Student: What is the target?

Tutor: It is an SGNH hydrolase-type esterase domain-containing protein from Listeria fleischmannii, possibly just one domain of it. The site comprises a strand, nearby loops and a helix face. The structures and binding effects discussed here are computed, not measured.

Student: The target sequence is: MNNYGISGSTVSNNSNPMSERYINMDNGADLITVFTGFNDFSRNVPLGNSYDTTNNTYYGALDVLLKGLVQKFPNKKIGLISMYAFSQYPVNNQFGIPDYAYVNAEIDVCNRYKVKHLNLYEMDSMNLATDGSKYRAFQNHLNNQGHEHLATIIESFIKGM

The starting minibinder, our first baseline, is: EKRYKFIILFDGDSEDEDEEMAALFRELAERLGPSPSRPTVYYDHDNNQFEITFDPEPFEERR

Modelled complex:
Amino acid sequence: MNNYGISGSTVSNNSNPMSERYINMDNGADLITVFTGFNDFSRNVPLGNSYDTTNNTYYGALDVLLKGLVQKFPNKKIGLISMYAFSQYPVNNQFGIPDYAYVNAEIDVCNRYKVKHLNLYEMDSMNLATDGSKYRAFQNHLNNQGHEHLATIIESFIKGM
Amino acid sequence: EKRYKFIILFDGDSEDEDEEMAALFRELAERLGPSPSRPTVYYDHDNNQFEITFDPEPFEERR
Repeated sequence: MNNYGISGSTVSNNSNPMSERYINMDNGADLITVFTGFNDFSRNVPLGNSYDTTNNTYYGALDVLLKGLVQKFPNKKIGLISMYAFSQYPVNNQFGIPDYAYVNAEIDVCNRYKVKHLNLYEMDSMNLATDGSKYRAFQNHLNNQGHEHLATIIESFIKGM
Repeated sequence: EKRYKFIILFDGDSEDEDEEMAALFRELAERLGPSPSRPTVYYDHDNNQFEITFDPEPFEERR
């Protein structure tokens, strides 16, 4: 089976990397957020180590991206929004790495650069095994009620930044 | 005239997921903007990011 290998973007250098393309963002932006994590996890991007600084691991790519954003947008509000839990929480990728490990990496690097983090993964109302079933159409796709619910959460996050 | 710009960088995957994200961010823009404002939501396809522009701005600047 051909993996088109291409649909989607990762933070890391796996595909259309955020850690490289952030340089194209309008310098005039007043508020910046990043909503990510699904593709690096699902594409089995190596998690790496917390001291990594190159974009070939998730830790390193987060370091490149968040350091870059802070430098490009000094004195601006910057936030990172994690993936919400997969339909069967927790889930390991093909390398046996659990999805929450990628969220934990985000928290570590966000703390390093004082970037606000919204941890959707740990919200029960986003978890299919608890409340989340009423918000899901299938797999990780939300229905209309799910979009409204997520919008409420993100609105609160942005207003609090 | 000052316009407030909010950029959302995201990890788009397929056309369906990109449209799902667009729906979410349009809803978010309507909630954040002052009523009856009509924020502009622009999808920068080449950079997988949404740019939401408010006029007037959604927040007052502090002095």

The first mutant changes binder Lys5 to Asn. In the first strand, this lysine forms a salt bridge with target Asp26. What happens?

Tutor: The mutation is predicted to be damaging. Asn keeps the backbone hydrogen bonds to target Asp30 and Leu31 but loses the salt bridge, which probably explains the cost.

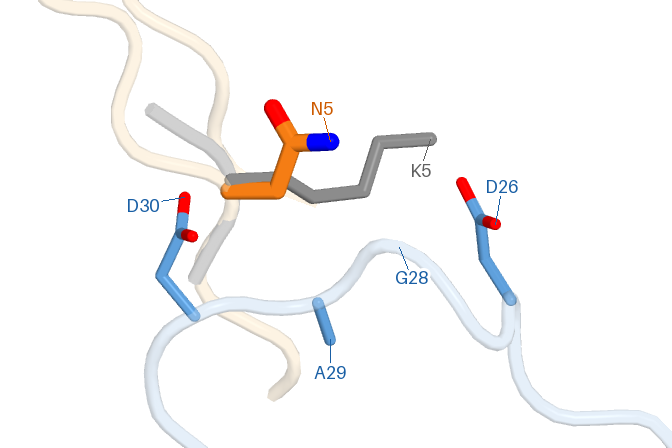
Lys5 to Asn near target Asp26, Ala29 and Asp30, with the old side chain gray, the new one orange and target residues blue. The close-ups each come from a single predicted structure, whose polar contacts are dashed; a bond that most other predictions lack is treated as absent in the text.

Student: What about Phe10 to Asp, in the same strand? Its backbone hydrogen-bonds to target Arg21.

Tutor: That is expected to reduce affinity. The bond disappears, and Asp only grazes the target. A charge may be unwelcome near the target's hydrophobic Met18 and Phe35.

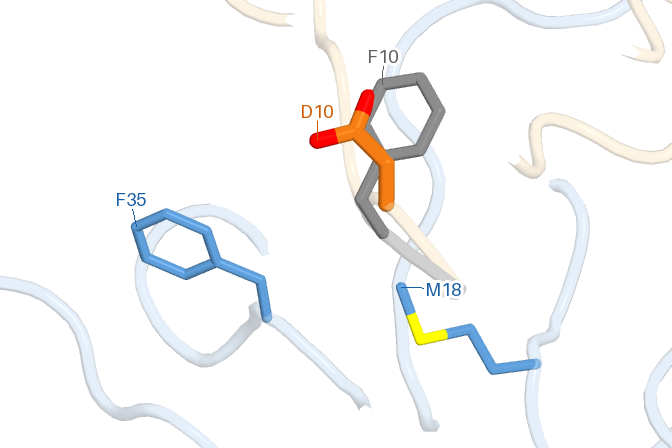
Phe10 to Asp, with target Met18 and Phe35.

Student: And Phe10 to Tyr with Leu28 to Glu? Leu28, in the binder's first helix, rests against target Ile154, Glu155 and Ile158.

Tutor: The pair is computed to be strongly unfavorable, and no reliable binding arrangement emerges. An acid facing isoleucines and another glutamate is a plausible culprit, but neither mutation is isolated.

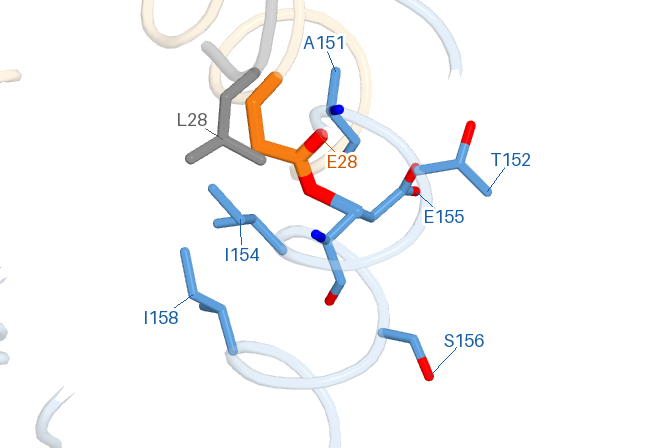
Leu28 to Glu, with target Ile154, Glu155 and Ile158.

Student: Binder Ile7 pairs its backbone with the target strand and touches Met25 and Ala29. How does Ile7 to Arg fare?

Tutor: It is predicted to destabilize the complex. Arg keeps those contacts and gains a salt bridge to target Asp26, but binder Lys5 loses packing. The two positive side chains may compete, and this spot probably prefers a nonpolar one.

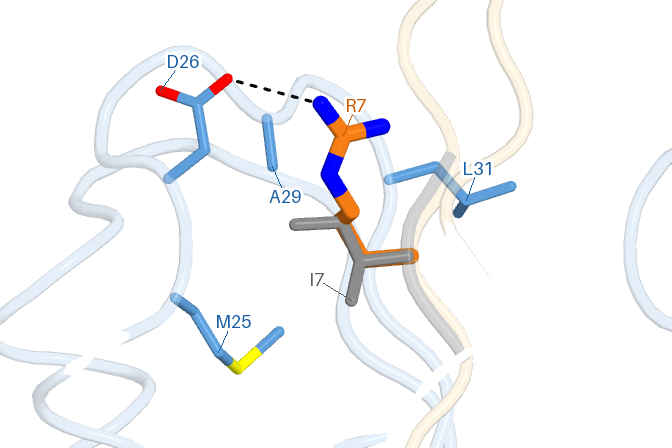
Ile7 to Arg, with target Met25, Asp26 and Ala29.

Student: What of Met21 to Arg, where the binder helix meets target Phe35?

Tutor: The prediction is unfavorable. Arg still touches Phe35, but partly burying its charge there is likely costly.

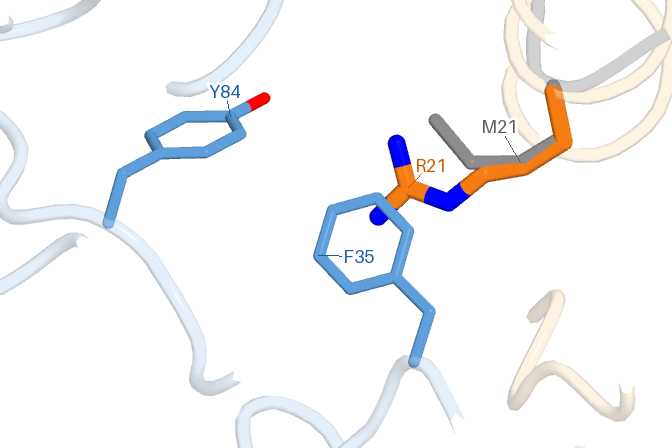
Met21 to Arg, with target Phe35 and Tyr84.

Student: Next comes Leu9 to Glu with Asp11 to Glu. Leu9 contacts target Met18 and Val34, while Asp11, in a loop, hydrogen-bonds to target Thr36 and the backbone from Gly37 to Asn39.

Tutor: Together they are expected to reduce affinity. Glu11 retains most of those bonds, while Glu9 exchanges Val34 for Met25. A charge among hydrophobic residues may be the trouble, though the longer Glu11 could contribute.

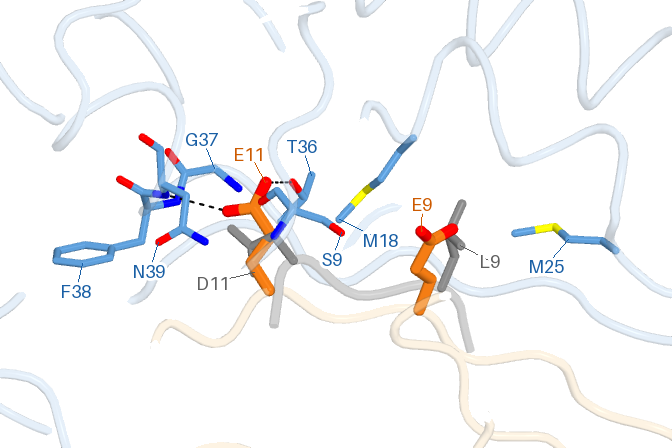
Asp11 to Glu and Leu9 to Glu, with target Met18, Met25, Thr36 and Asn39.

Student: Suppose we combine Lys5 to Asp and Leu28 to Phe, altering the partners of target Asp26 and the target's helix isoleucines?

Tutor: That is predicted to be severely damaging, leaving the binder without a dependable placement. Asp could repel Asp26 and Phe could crowd the helix, but their effects cannot be separated.

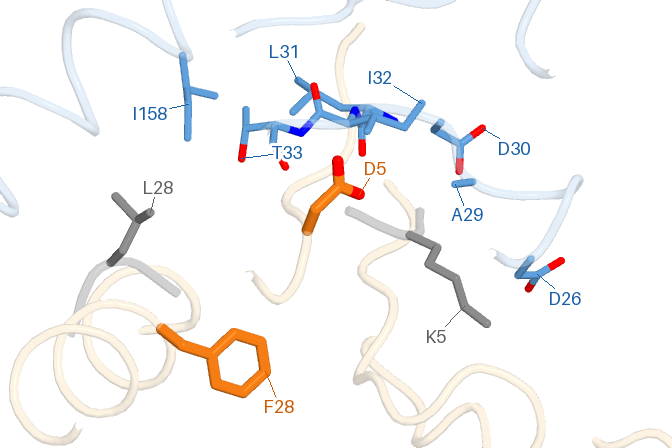
Lys5 to Asp and Leu28 to Phe laid onto the baseline's pose, with target Asp26, Asp30 and Ile158.

Student: And Lys5 to Phe alone, replacing that same salt-bridging lysine?

Tutor: It is computed to be unfavorable. The ring lies against target Asp26, Gly28 and Ala29, but packing apparently cannot replace the charge pair.

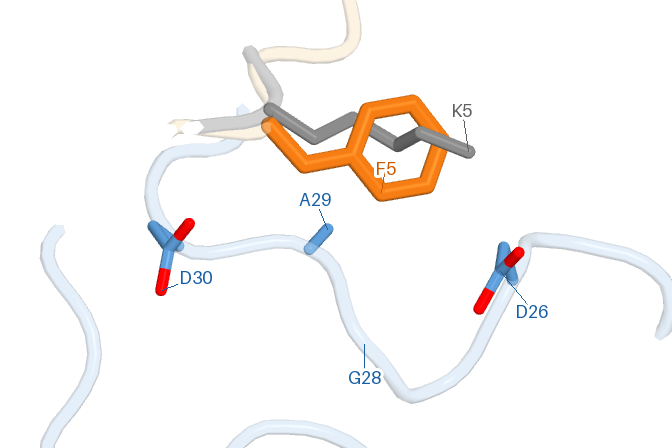
Lys5 to Phe, with target Asp26, Gly28 and Ala29.

Student: How about Asp13 to Tyr with Met21 to Ile? Asp13, in a loop, shares a backbone hydrogen bond with target Gly8, and Met21 touches Phe35.

Tutor: The pair is predicted to be tolerated, with no real gain, so the baseline stays. Tyr only brushes the target and Ile makes no lasting contact, suggesting that neither original contact is essential.

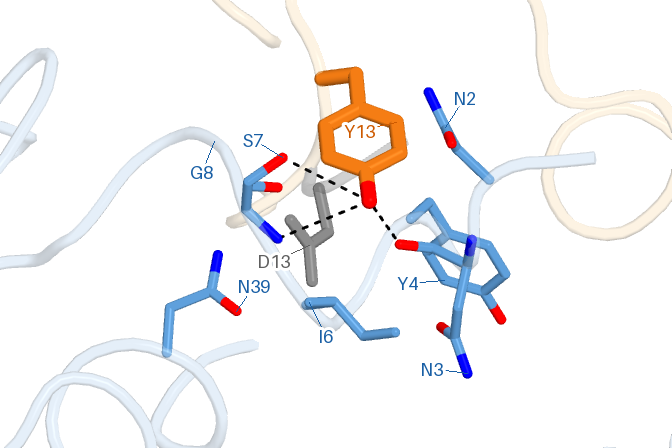
Asp13 to Tyr, with target Ile6, Ser7 and Gly8.

Student: Binder Pro56 sits in a loop without steady target contact. What does Pro56 to Arg do?

Tutor: It is predicted to be advantageous and becomes the baseline. Arg makes no steady contact either, and binder Tyr4 and Phe6 lose some packing, so the contacts do not explain the gain.

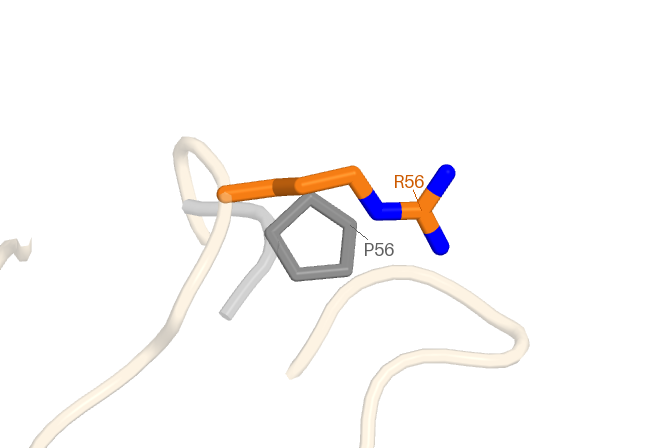
Pro56 to Arg, with no target residue close enough to draw.

Student: Now Leu32 to Asp. This binder helix residue leans on target Ile158 and Lys159.

Tutor: Affinity is expected to fall. Asp loses both contacts, despite the lysine's opposite charge, so the position probably needs hydrophobic packing.

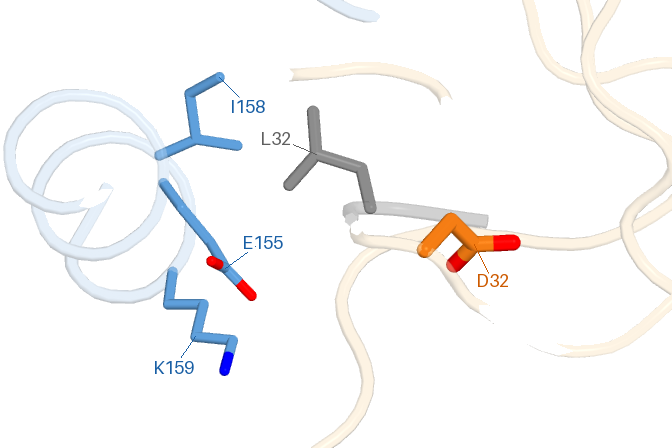
Leu32 to Asp, with target Glu155, Ile158 and Lys159.

Student: What about Arg3 to Leu with Lys5 to Glu? Arg3 just skims target Asp30, and Lys5 pairs with Asp26.

Tutor: They are predicted to destabilize the complex greatly. Leu3 remains marginal, while Glu5 puts a negative charge near Asp26. Repulsion fits the other position 5 mutants, although losing Arg3 may add to it.

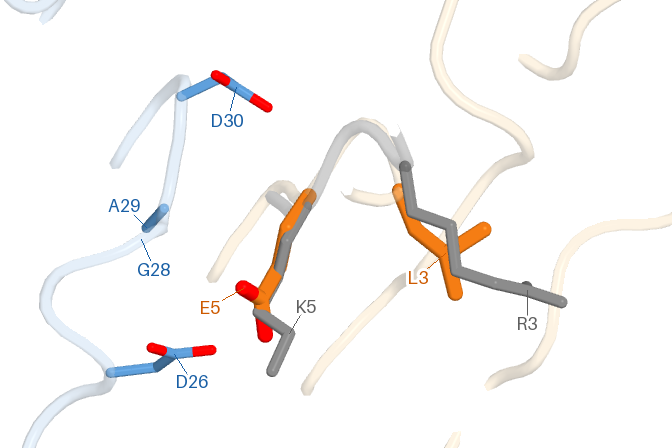
Lys5 to Glu and Arg3 to Leu, with target Asp26 and Asp30.

Student: And Phe6 to Tyr? In the baseline, this strand residue contacts target Leu31.

Tutor: That is expected to enhance affinity, and it joins Arg56 in the baseline. Tyr packs against target Leu31, Thr33 and Ile158 and hydrogen-bonds to Thr33. Its hydroxyl probably anchors the ring in this mostly nonpolar patch.

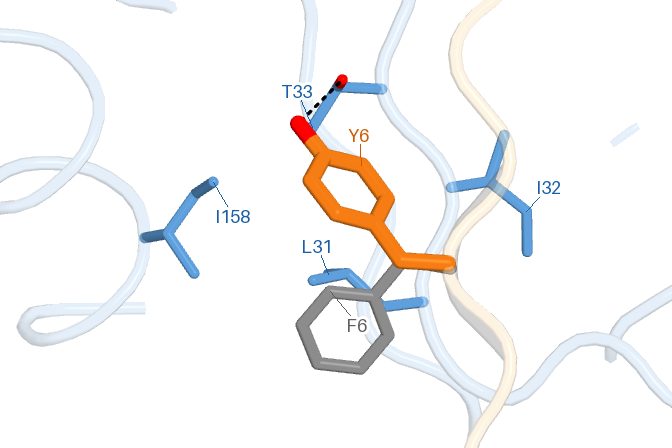
Phe6 to Tyr, with target Leu31, Thr33 and Ile158.

Student: Next is Asp18 to Val with Leu24 to Val, both in the binder helix. Asp18 has no steady partner, while Leu24 touches target Phe35, His147, Leu150 and Ala151.

Tutor: The combination is computed to be favorable, and both are carried forward. Val18 has no steady partner either, and Val24 keeps all but Phe35. Binder Phe10 now reaches Phe35, Ala23 meets His147, and Glu20 hydrogen-bonds to the target's Leu142 backbone. A smaller residue 24 may let the helix settle closer, but neither mutation alone can take credit.

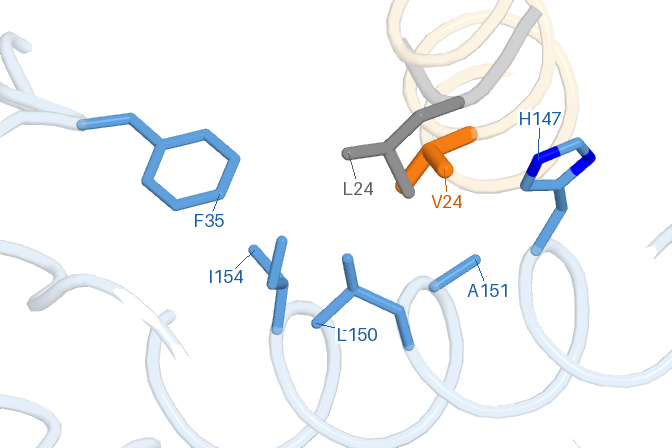
Leu24 to Val, with target Phe35, His147, Leu150 and Ala151.

Student: What of Asp11 to Asn with Glu20 to Asp? Asp11 grips the target's Thr36 to Asn39 stretch, and Glu20 hydrogen-bonds to His141 and Leu142.

Tutor: The predicted effect is neutral, leaving the baseline unchanged. Asn11 gives up most of that network but bonds to target Ser9, while Asp20 trades its His141 bond for bonds to His147. The new bonds may offset the losses.

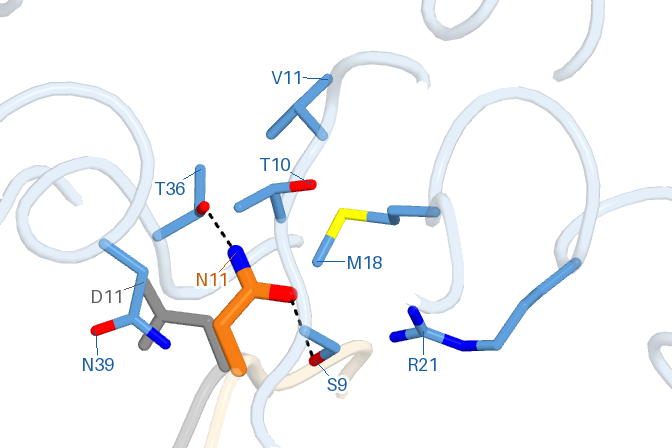
Asp11 to Asn, with target Ser9, Thr10, Met18 and Asn39.

Student: And Ala23 to Arg, where the binder helix touches target His147?

Tutor: It is predicted to be tolerated, without displacing the baseline. Arg keeps that contact and adds no other, perhaps because it extends into solvent.

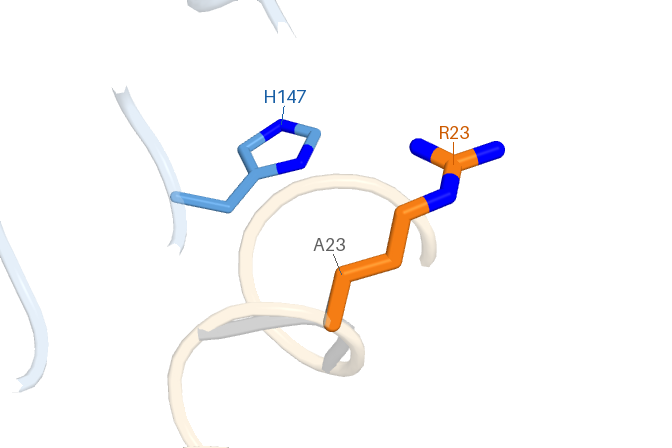
Ala23 to Arg, with target His147.

Student: How about Ile7 to Val with Asn47 to Leu? Ile7 contacts target Met25 and Ala29, and the loop backbone at Asn47 bonds to target Arg21.

Tutor: Computed affinity hardly moves, so neither is kept. Both sets of contacts survive, probably because Val remains nonpolar and branched, and a backbone bond needs no particular side chain.

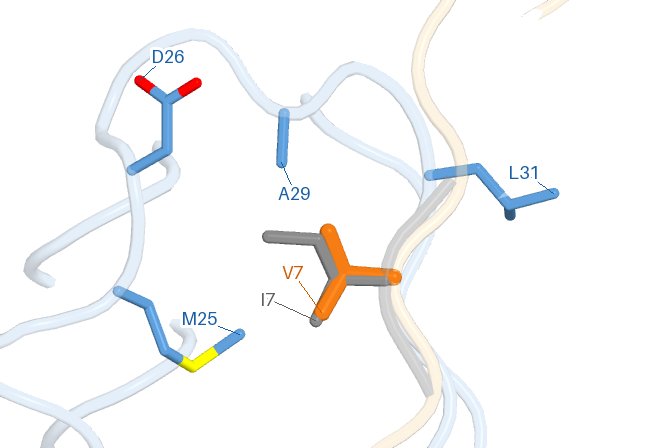
Ile7 to Val, with target Met25 and Ala29.

Student: And Phe10 to Thr, given that the ring now lies against target Phe35?

Tutor: That is computed to be about neutral, and the baseline holds. Thr makes only glancing contacts, so the ring seems dispensable. Asp's earlier cost may reflect its charge, though the baseline differed.

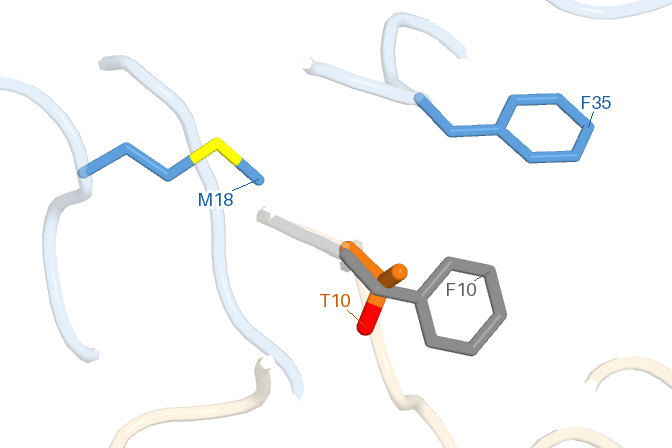
Phe10 to Thr, with target Met18 and Phe35.

Student: Which design is best overall?

Tutor: The one carrying Phe6 to Tyr, Asp18 to Val, Leu24 to Val and Pro56 to Arg. It is predicted to bind far better than the start, with a confidently modelled interface.

Its sequence is: EKRYKYIILFDGDSEDEVEEMAAVFRELAERLGPSPSRPTVYYDHDNNQFEITFDREPFEERR

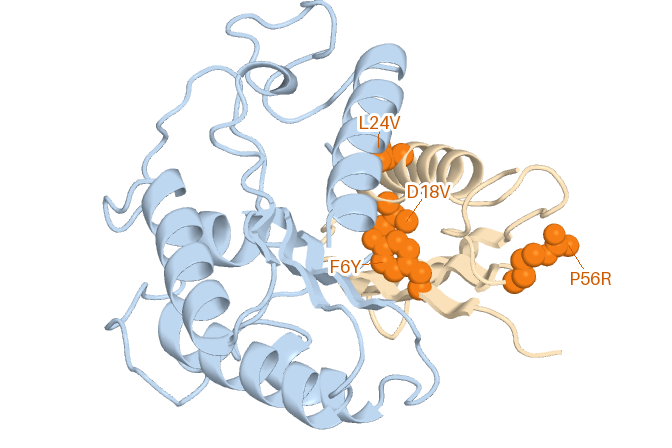
The final complex, with the target pale blue, the binder pale orange and side chains that differ from the start as orange spheres.

Student: So what does this target want from a binder?

Tutor: The predictions favor a strand whose backbone pairs with target Asp30 through Phe35. Along it, they favor lysine at binder position 5 for target Asp26, tyrosine at 6 for Thr33, and nonpolar residues at 7 and probably 9. Binder positions 11 and 20 supply polar hydrogen bonds, with some freedom in their partners.

On the binder helix, they favor hydrophobic residues facing target Phe35 and the His147 to Ile158 helix face, including Val24, alongside Val18, and leucines at 28 and 32. Arg56 is favored for reasons the contacts leave unclear. They argue against acids at binder positions 5, 10 and 32, arginine at 7 and 21, and, less certainly, acids at 9 and 28 or extra bulk at 28.